Mutating a minibinder against a CoA-binding protein

The target is a CoA-binding protein: MPQANDLMVILGLSDDPRRYSHMAMDLLRKHGYENIIGVHPDLKDVDGVKVVPRLEDVPARPHTLTVYVNPRRLEPMIPGILKLNPQRIILNPGAENDRLIEVAQEKGIEVEEACTLVLLRTRQF

The starting minibinder is: RRRYRRRAMYNYLYRRFIRYLRKLKSGDMTEEDAERLKALLALFEEFGFTIDVDDVDDDFDDDFDA

Backbone model:
Amino acid sequence: MPQANDLMVILGLSDDPRRYSHMAMDLLRKHGYENIIGVHPDLKDVDGVKVVPRLEDVPARPHTLTVYVNPRRLEPMIPGILKLNPQRIILNPGAENDRLIEVAQEKGIEVEEACTLVLLRTRQF
Amino acid sequence: RRRYRRRAMYNYLYRRFIRYLRKLKSGDMTEEDAERLKALLALFEEFGFTIDVDDVDDDFDDDFDA
């Protein structure tokens, strides 16, 4: 079970409160997860959460990388994700990529096709 | 693009909902399962989804024996 200070990275964090990635940020904070970094090419901050432009700009190994980018955008990011080496990857609905699942499992990274919002709401995060 | 993300979310919620329906029918529903189903249904409502009966039939038949 993740600890409150474990690093959570949201790939595709949006500044639009109606997007699922933004809701996931809000719900993570509500559940006491304070160490959150977003990844988005054009944003610097979302409601006080730091946003970096690229995965290589994430300063530490995340406990969880939760993914909200479509599979086509995700494909070229796979090498960077493997370098980042999160303990767990969550591929949210609409972000599934079979190649990422295959290569991450080969490297021993836990991969879960799940909705972060559902996992949090059902105490399965 | 927006439709794709909504449909993907709906399908995910729906598949989880069906798993709970199977537990209910088999009598394997725990108190914790009931709380999780309640949270799941709240997400359907929050996102403005309506559960379609036709969706239930399609998924239920294929996965029941697996």

Every structure and every effect on binding described here is a computer prediction, not a measurement.

What do Y12I and L13M do to the binder's first helix, where Y12 lies against target P93, A114, C115 and V118, hydrogen-bonding to the C115 backbone, and L13 grazes target V118? Computed binding goes down sharply, with no reliable pose. Isoleucine probably cannot replace tyrosine's broad ring and hydroxyl, though L13M may contribute.

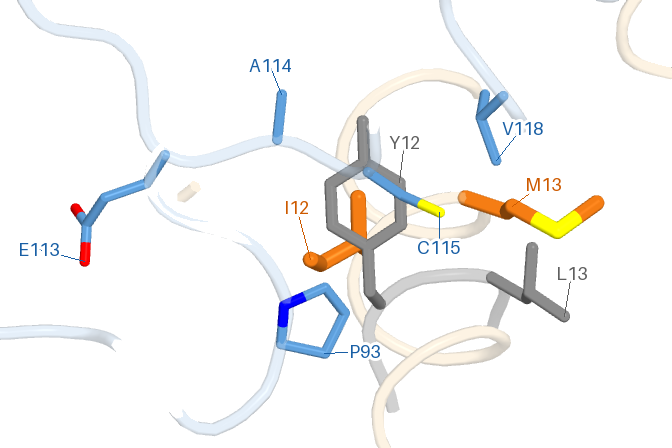
Y12I and L13M, with old side chains gray, new ones orange, and target residues including P93, C115 and V118 blue. Dashes in these pictures mark polar contacts in a single prediction; the description keeps to bonds found in a majority of the models.

How does a mutant with R6I, E35Q, F47L and F49Y fare? Binder F47 rests on target Y20, which binder R6 and F49 skim, while binder E35 brushes target R123. It ranks worse than the start and cannot be placed with confidence, leaving the cause unclear.

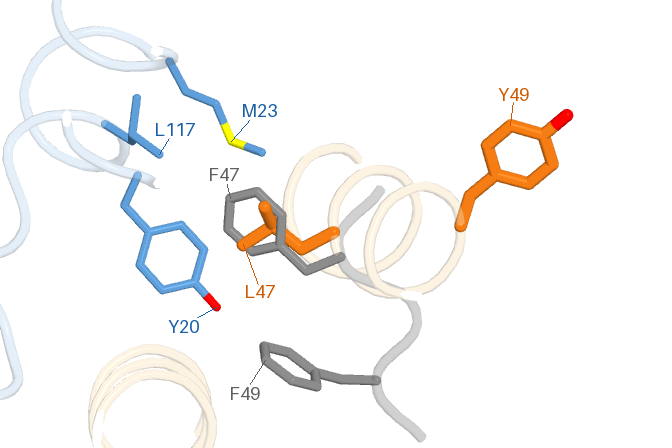
F47L and F49Y beside target Y20, M23 and L117.

What if F47L, replacing that ring against target Y20, comes with R5E, replacing a positive charge near target R19? This mutant ranks better and becomes the running best. Binder E5 forms a salt bridge with target R19 and touches Y20, while binder L47 meets target Y20 and M23. Binder L43 also trades target R121 for L117. Turning repulsion into attraction plausibly helps, though neither mutation is tested alone.

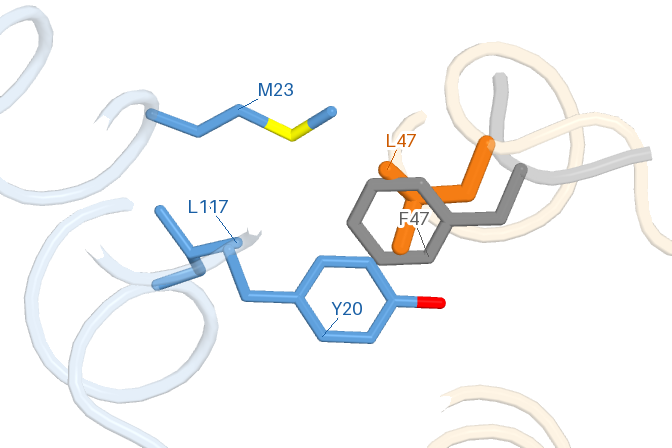
F47L with target Y20, M23 and L117.

What follows from R1K, Y12S, R16Q and L43Q? Binder R1 has no lasting partner, Y12 covers the patch around target C115, R16 grazes target Q124, and L43 contacts target L117 and V118. The result is a far poorer predicted binder, without a dependable pose. Small serine and polar glutamine likely strip hydrophobic contact from both helices.

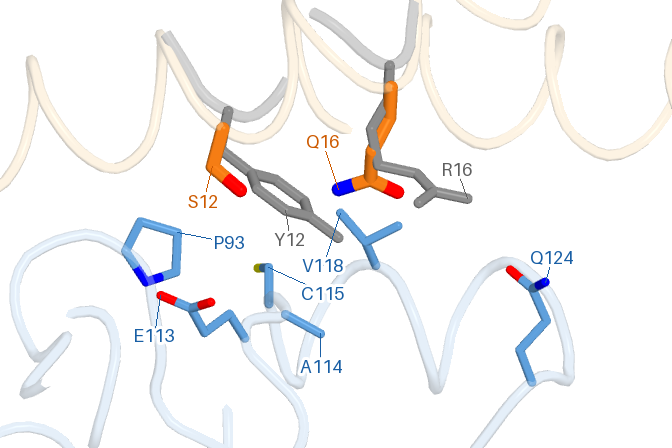
Y12S and R16Q overlaid on the earlier pose, with target P93, C115, V118 and Q124.

Do R1V and A42E matter, when neither old residue, in the opening loop and second helix respectively, steadily touches the target? Computed binding goes up, and both mutations join the running best. Neither new residue finds a steady partner, so the contacts do not explain the gain.

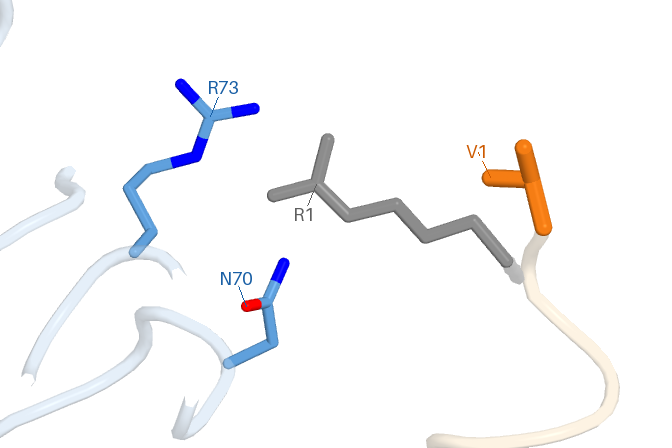
R1V with target N70 and R73.

What about E5N and R6K, where binder E5 pairs with target R19 and R6 skims target Y20? The mutant ranks worse. Its pose shifts, with N5 only brushing target Y20, P93 and G94, and K6 still grazing target Y20. Losing the salt bridge is a likely cause, since asparagine is uncharged.

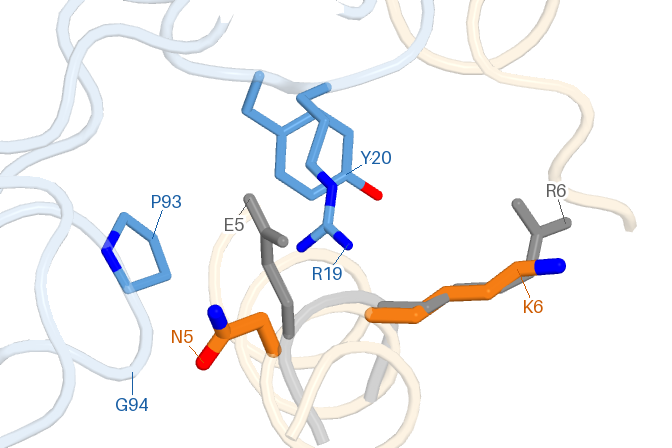
E5N and R6K with target R19, Y20, P93 and G94.

How do R6Q and Y12L compare, given R6's light touch on target Y20 and Y12's packing and hydrogen bond at target C115? This mutant is expected to be a much weaker binder. Binder Q6 still grazes target Y20, and L12 keeps the tyrosine's packing partners but loses the hydrogen bond. That suggests hydrophobicity alone is not enough at position 12.

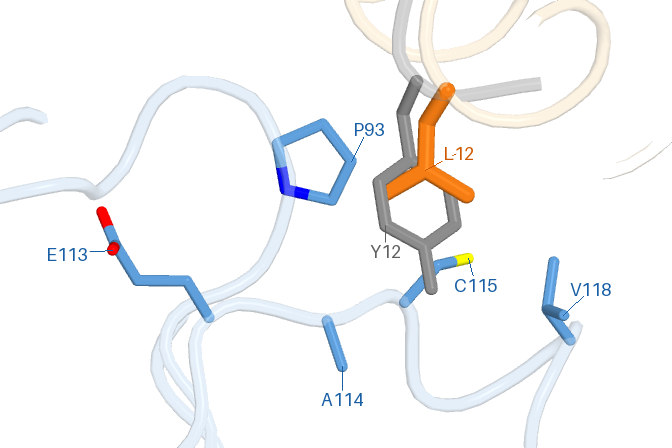
Y12L among target P93, A114, C115 and V118.

What comes of R2A, E5L, A8T and L13Q? Binder R2 has no steady contact, E5 pairs with target R19, A8 sits on target P93, and L13 skims target V118. Computed binding drops steeply, and no trustworthy pose emerges. Leucine cannot form the salt bridge and threonine may crowd the proline, but the effects cannot be separated.

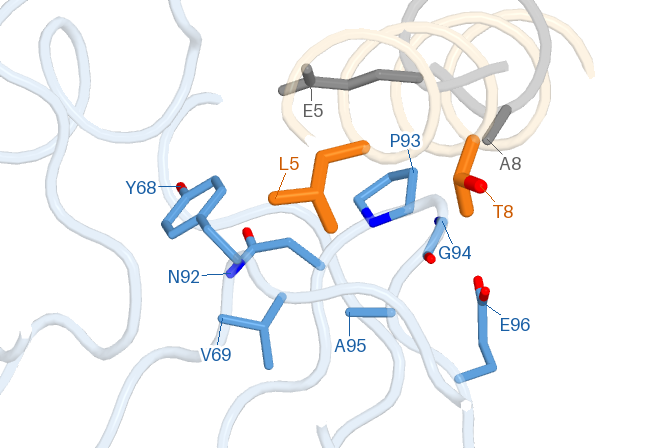
E5L and A8T overlaid on the earlier pose, with target Y68, N92, P93 and G94.

What happens when E5K reverses the charge facing target R19, and M9V shortens a side chain lying on target Y20 and C115? The mutant is a poorer predicted binder. K5 touches target Y20 and hydrogen-bonds to the target's Y68 backbone, while V9 meets target Y20 and P93. Binder L13 gains packing against target V118, and binder R16 a hydrogen bond to target Q124. These apparently fail to offset the lost salt bridge and methionine contact.

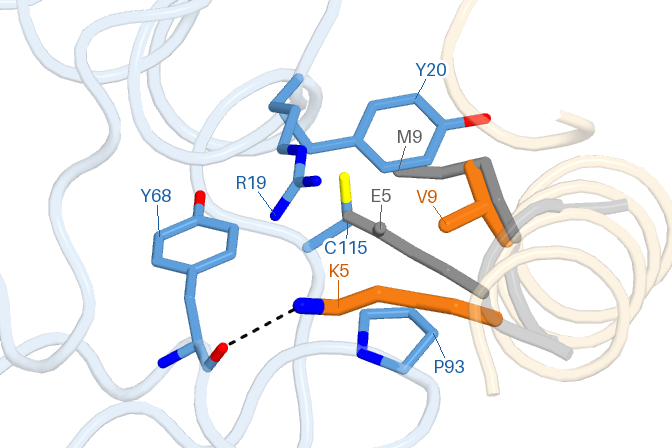
M9V and E5K with target R19, Y20, Y68, P93 and C115.

Where do R16K, R36H, A39I and L43M lead? Binder R16 lacks a steady partner, R36 contacts target T122 and Q124, A39 meets target R121, and L43 rests on target L117 and V118. Computed binding goes up, making this the running best. K16 reaches target V118, and H36 preserves the arginine's contacts, including a hydrogen bond to the target's T122 backbone. I39 adds target T122, M43 adds target R121, and binder E42 now forms a salt bridge with that arginine. Fuller coverage of this target helix probably helps, though credit belongs to the set.

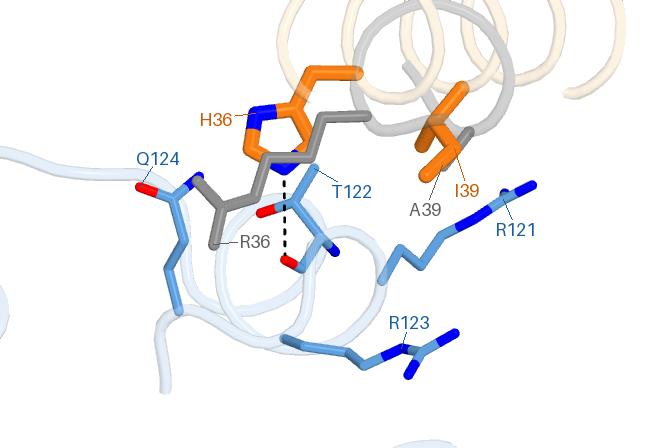
R36H and A39I with target R121, T122 and Q124.

What is the effect of K16G and E46H, which replace a lysine on target V118 and a glutamate paired with target R121? The mutant ranks worse. Neither new residue holds a target contact. Both losses could matter, and glycine may also loosen the first helix.

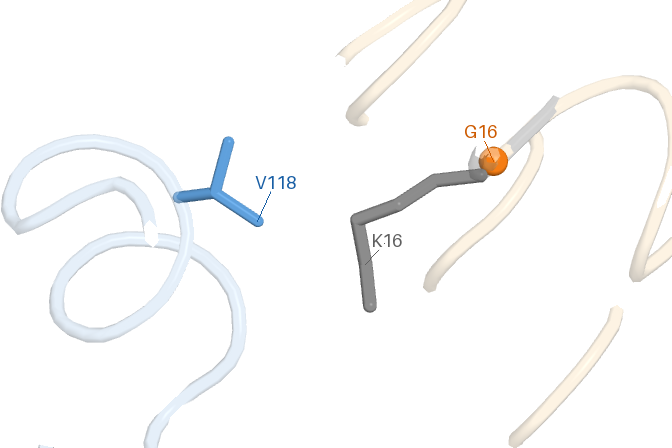
K16G beside target V118.

And V1E, K16Y, H36S and E46Y? Binder V1 grazes target R19, K16 touches target V118, H36 hydrogen-bonds to target T122, and E46 pairs with target R121. This is a far poorer predicted binder whose placement is uncertain. Losing the charge at 46 and shortening the side chain at 36 are plausible contributors.

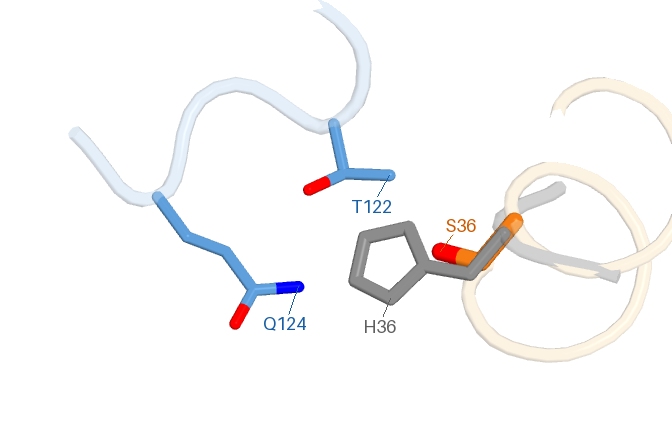
H36S with target T122 and Q124.

How does the second helix respond to I39R and L40E, where I39 lies against target R121 and T122, and L40 against target V118? Computed binding falls a long way, leaving no credible pose. The new arginine may repel target R121, and burying glutamate against a valine is probably costly.

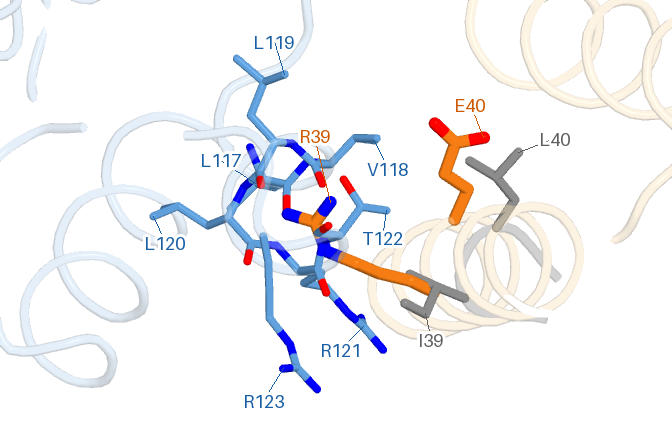
I39R and L40E overlaid on the earlier pose, with target V118, R121 and T122.

What do R2M, M9L, E42D and E46I bring? Binder R2 sits near the like-charged target R19, M9 touches target Y20 and C115, and both glutamates pair with target R121. The mutant is expected to be a weaker binder. M2 settles against target R19 and L9 adds target P93, but both salt bridges to R121 vanish, and binder L47 leaves target Y20. Those losses probably dominate, with aspartate seemingly too short to stand in for glutamate.

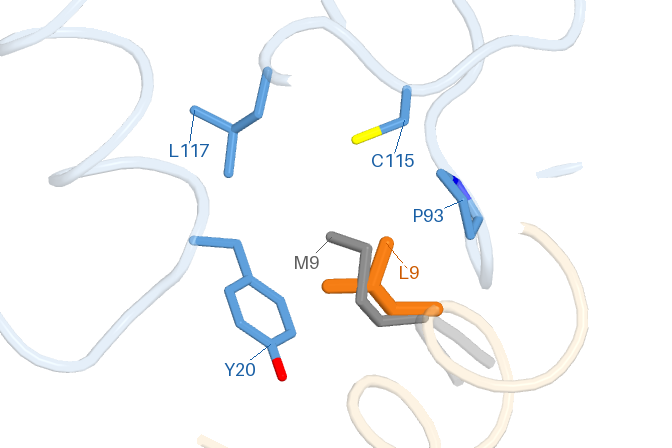
M9L with target Y20, P93 and C115.

What if E42R and M43Y replace a salt bridge to target R121 and a methionine nestled against target L117, V118 and R121? The mutant ranks far worse, and its pose is unresolved. Charge repulsion and a rigid ring in place of a flexible chain could each be responsible.

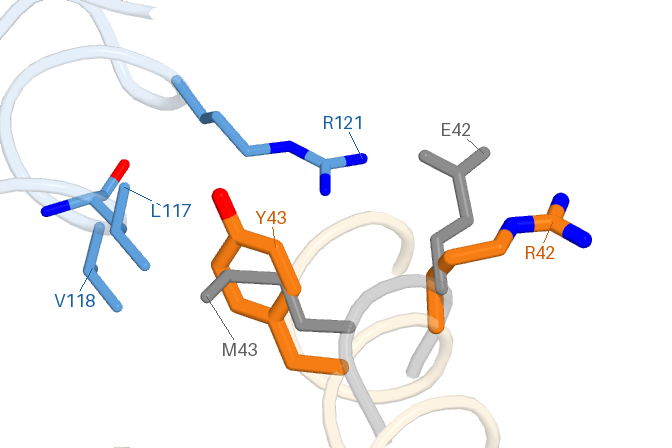
M43Y and E42R overlaid on the earlier pose, with target L117, V118 and R121.

How do Y4W and E46S play out, when Y4 rests on target G94 and E46 pairs with target R121? Computed binding goes down greatly. The binder shifts, putting W4 against target R121 and leaving S46 without a partner. Binder L40, E42 and L47 lose target V118, R121 and Y20, respectively. Either the larger ring or the missing charge might drive the rearrangement.

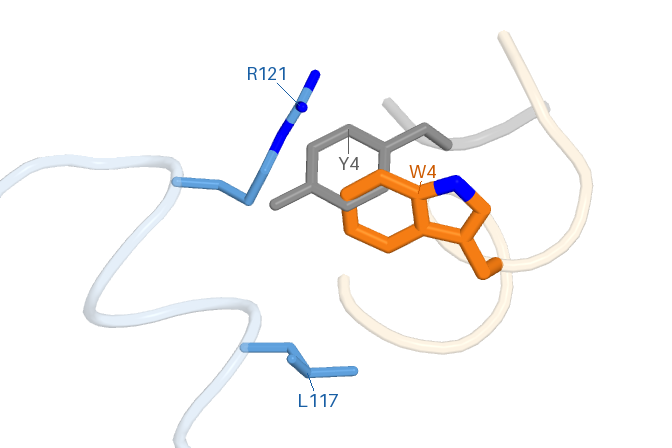
Y4W with target L117 and R121, the old binder overlaid on the new pose.

What results from V1A, R2L, I39M and L47H? Binder V1 and R2 lie near target R19, I39 touches target R121 and T122, and L47 meets target Y20 and M23. The mutant is a much poorer predicted binder. L2 contacts target R18 and R19 and M39 adds target V118, but H47 loses target M23, while binder L40 and M43 lose target V118 and L117, respectively. Disturbed hydrophobic packing likely outweighs the additions.

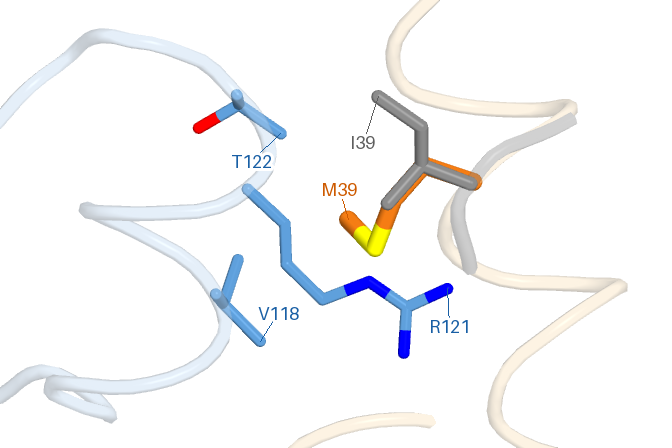
I39M with target V118, R121 and T122.

The overall best carries R1V, R5E, R16K, R36H, A39I, A42E, L43M and F47L, ranks far better than the start, and has a confidently predicted interface: VRRYERRAMYNYLYRKFIRYLRKLKSGDMTEEDAEHLKILLEMFEELGFTIDVDDVDDDFDDDFDA

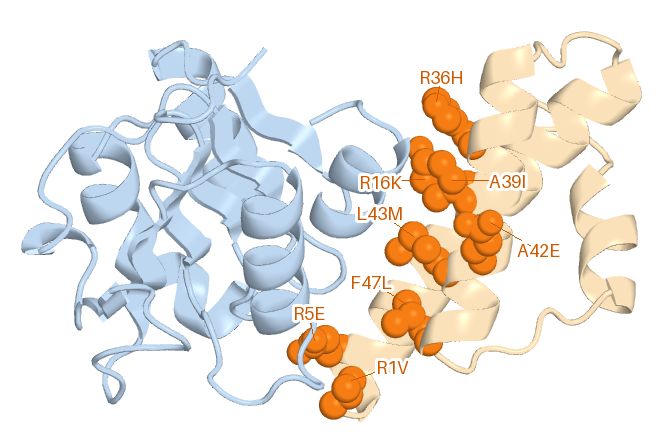
The final complex, with the target pale blue, the binder pale orange, and side chains that differ from the start as orange spheres.

So what does this target want from a binder? Since mutations come in groups, each preference is an inference. On the first helix, the predictions favor glutamate at 5 facing target R19, and tyrosine at 12 spanning target P93, A114, C115 and V118, with binder Y4, a small A8 and a flexible M9 alongside. On the second, they favor hydrophobic side chains at 39, 40 and 43 against the target helix bearing V118, and leucine at 47 against target Y20 and M23. Glutamates at 42 and 46 pair with target R121, and a hydrogen-bond donor at 36 meets the target's T122 backbone.

The predictions disfavor replacing binder Y12, putting positive charge opposite the target's arginines, shortening or removing the paired glutamates, and placing polar side chains at binder positions 40, 43 or 47.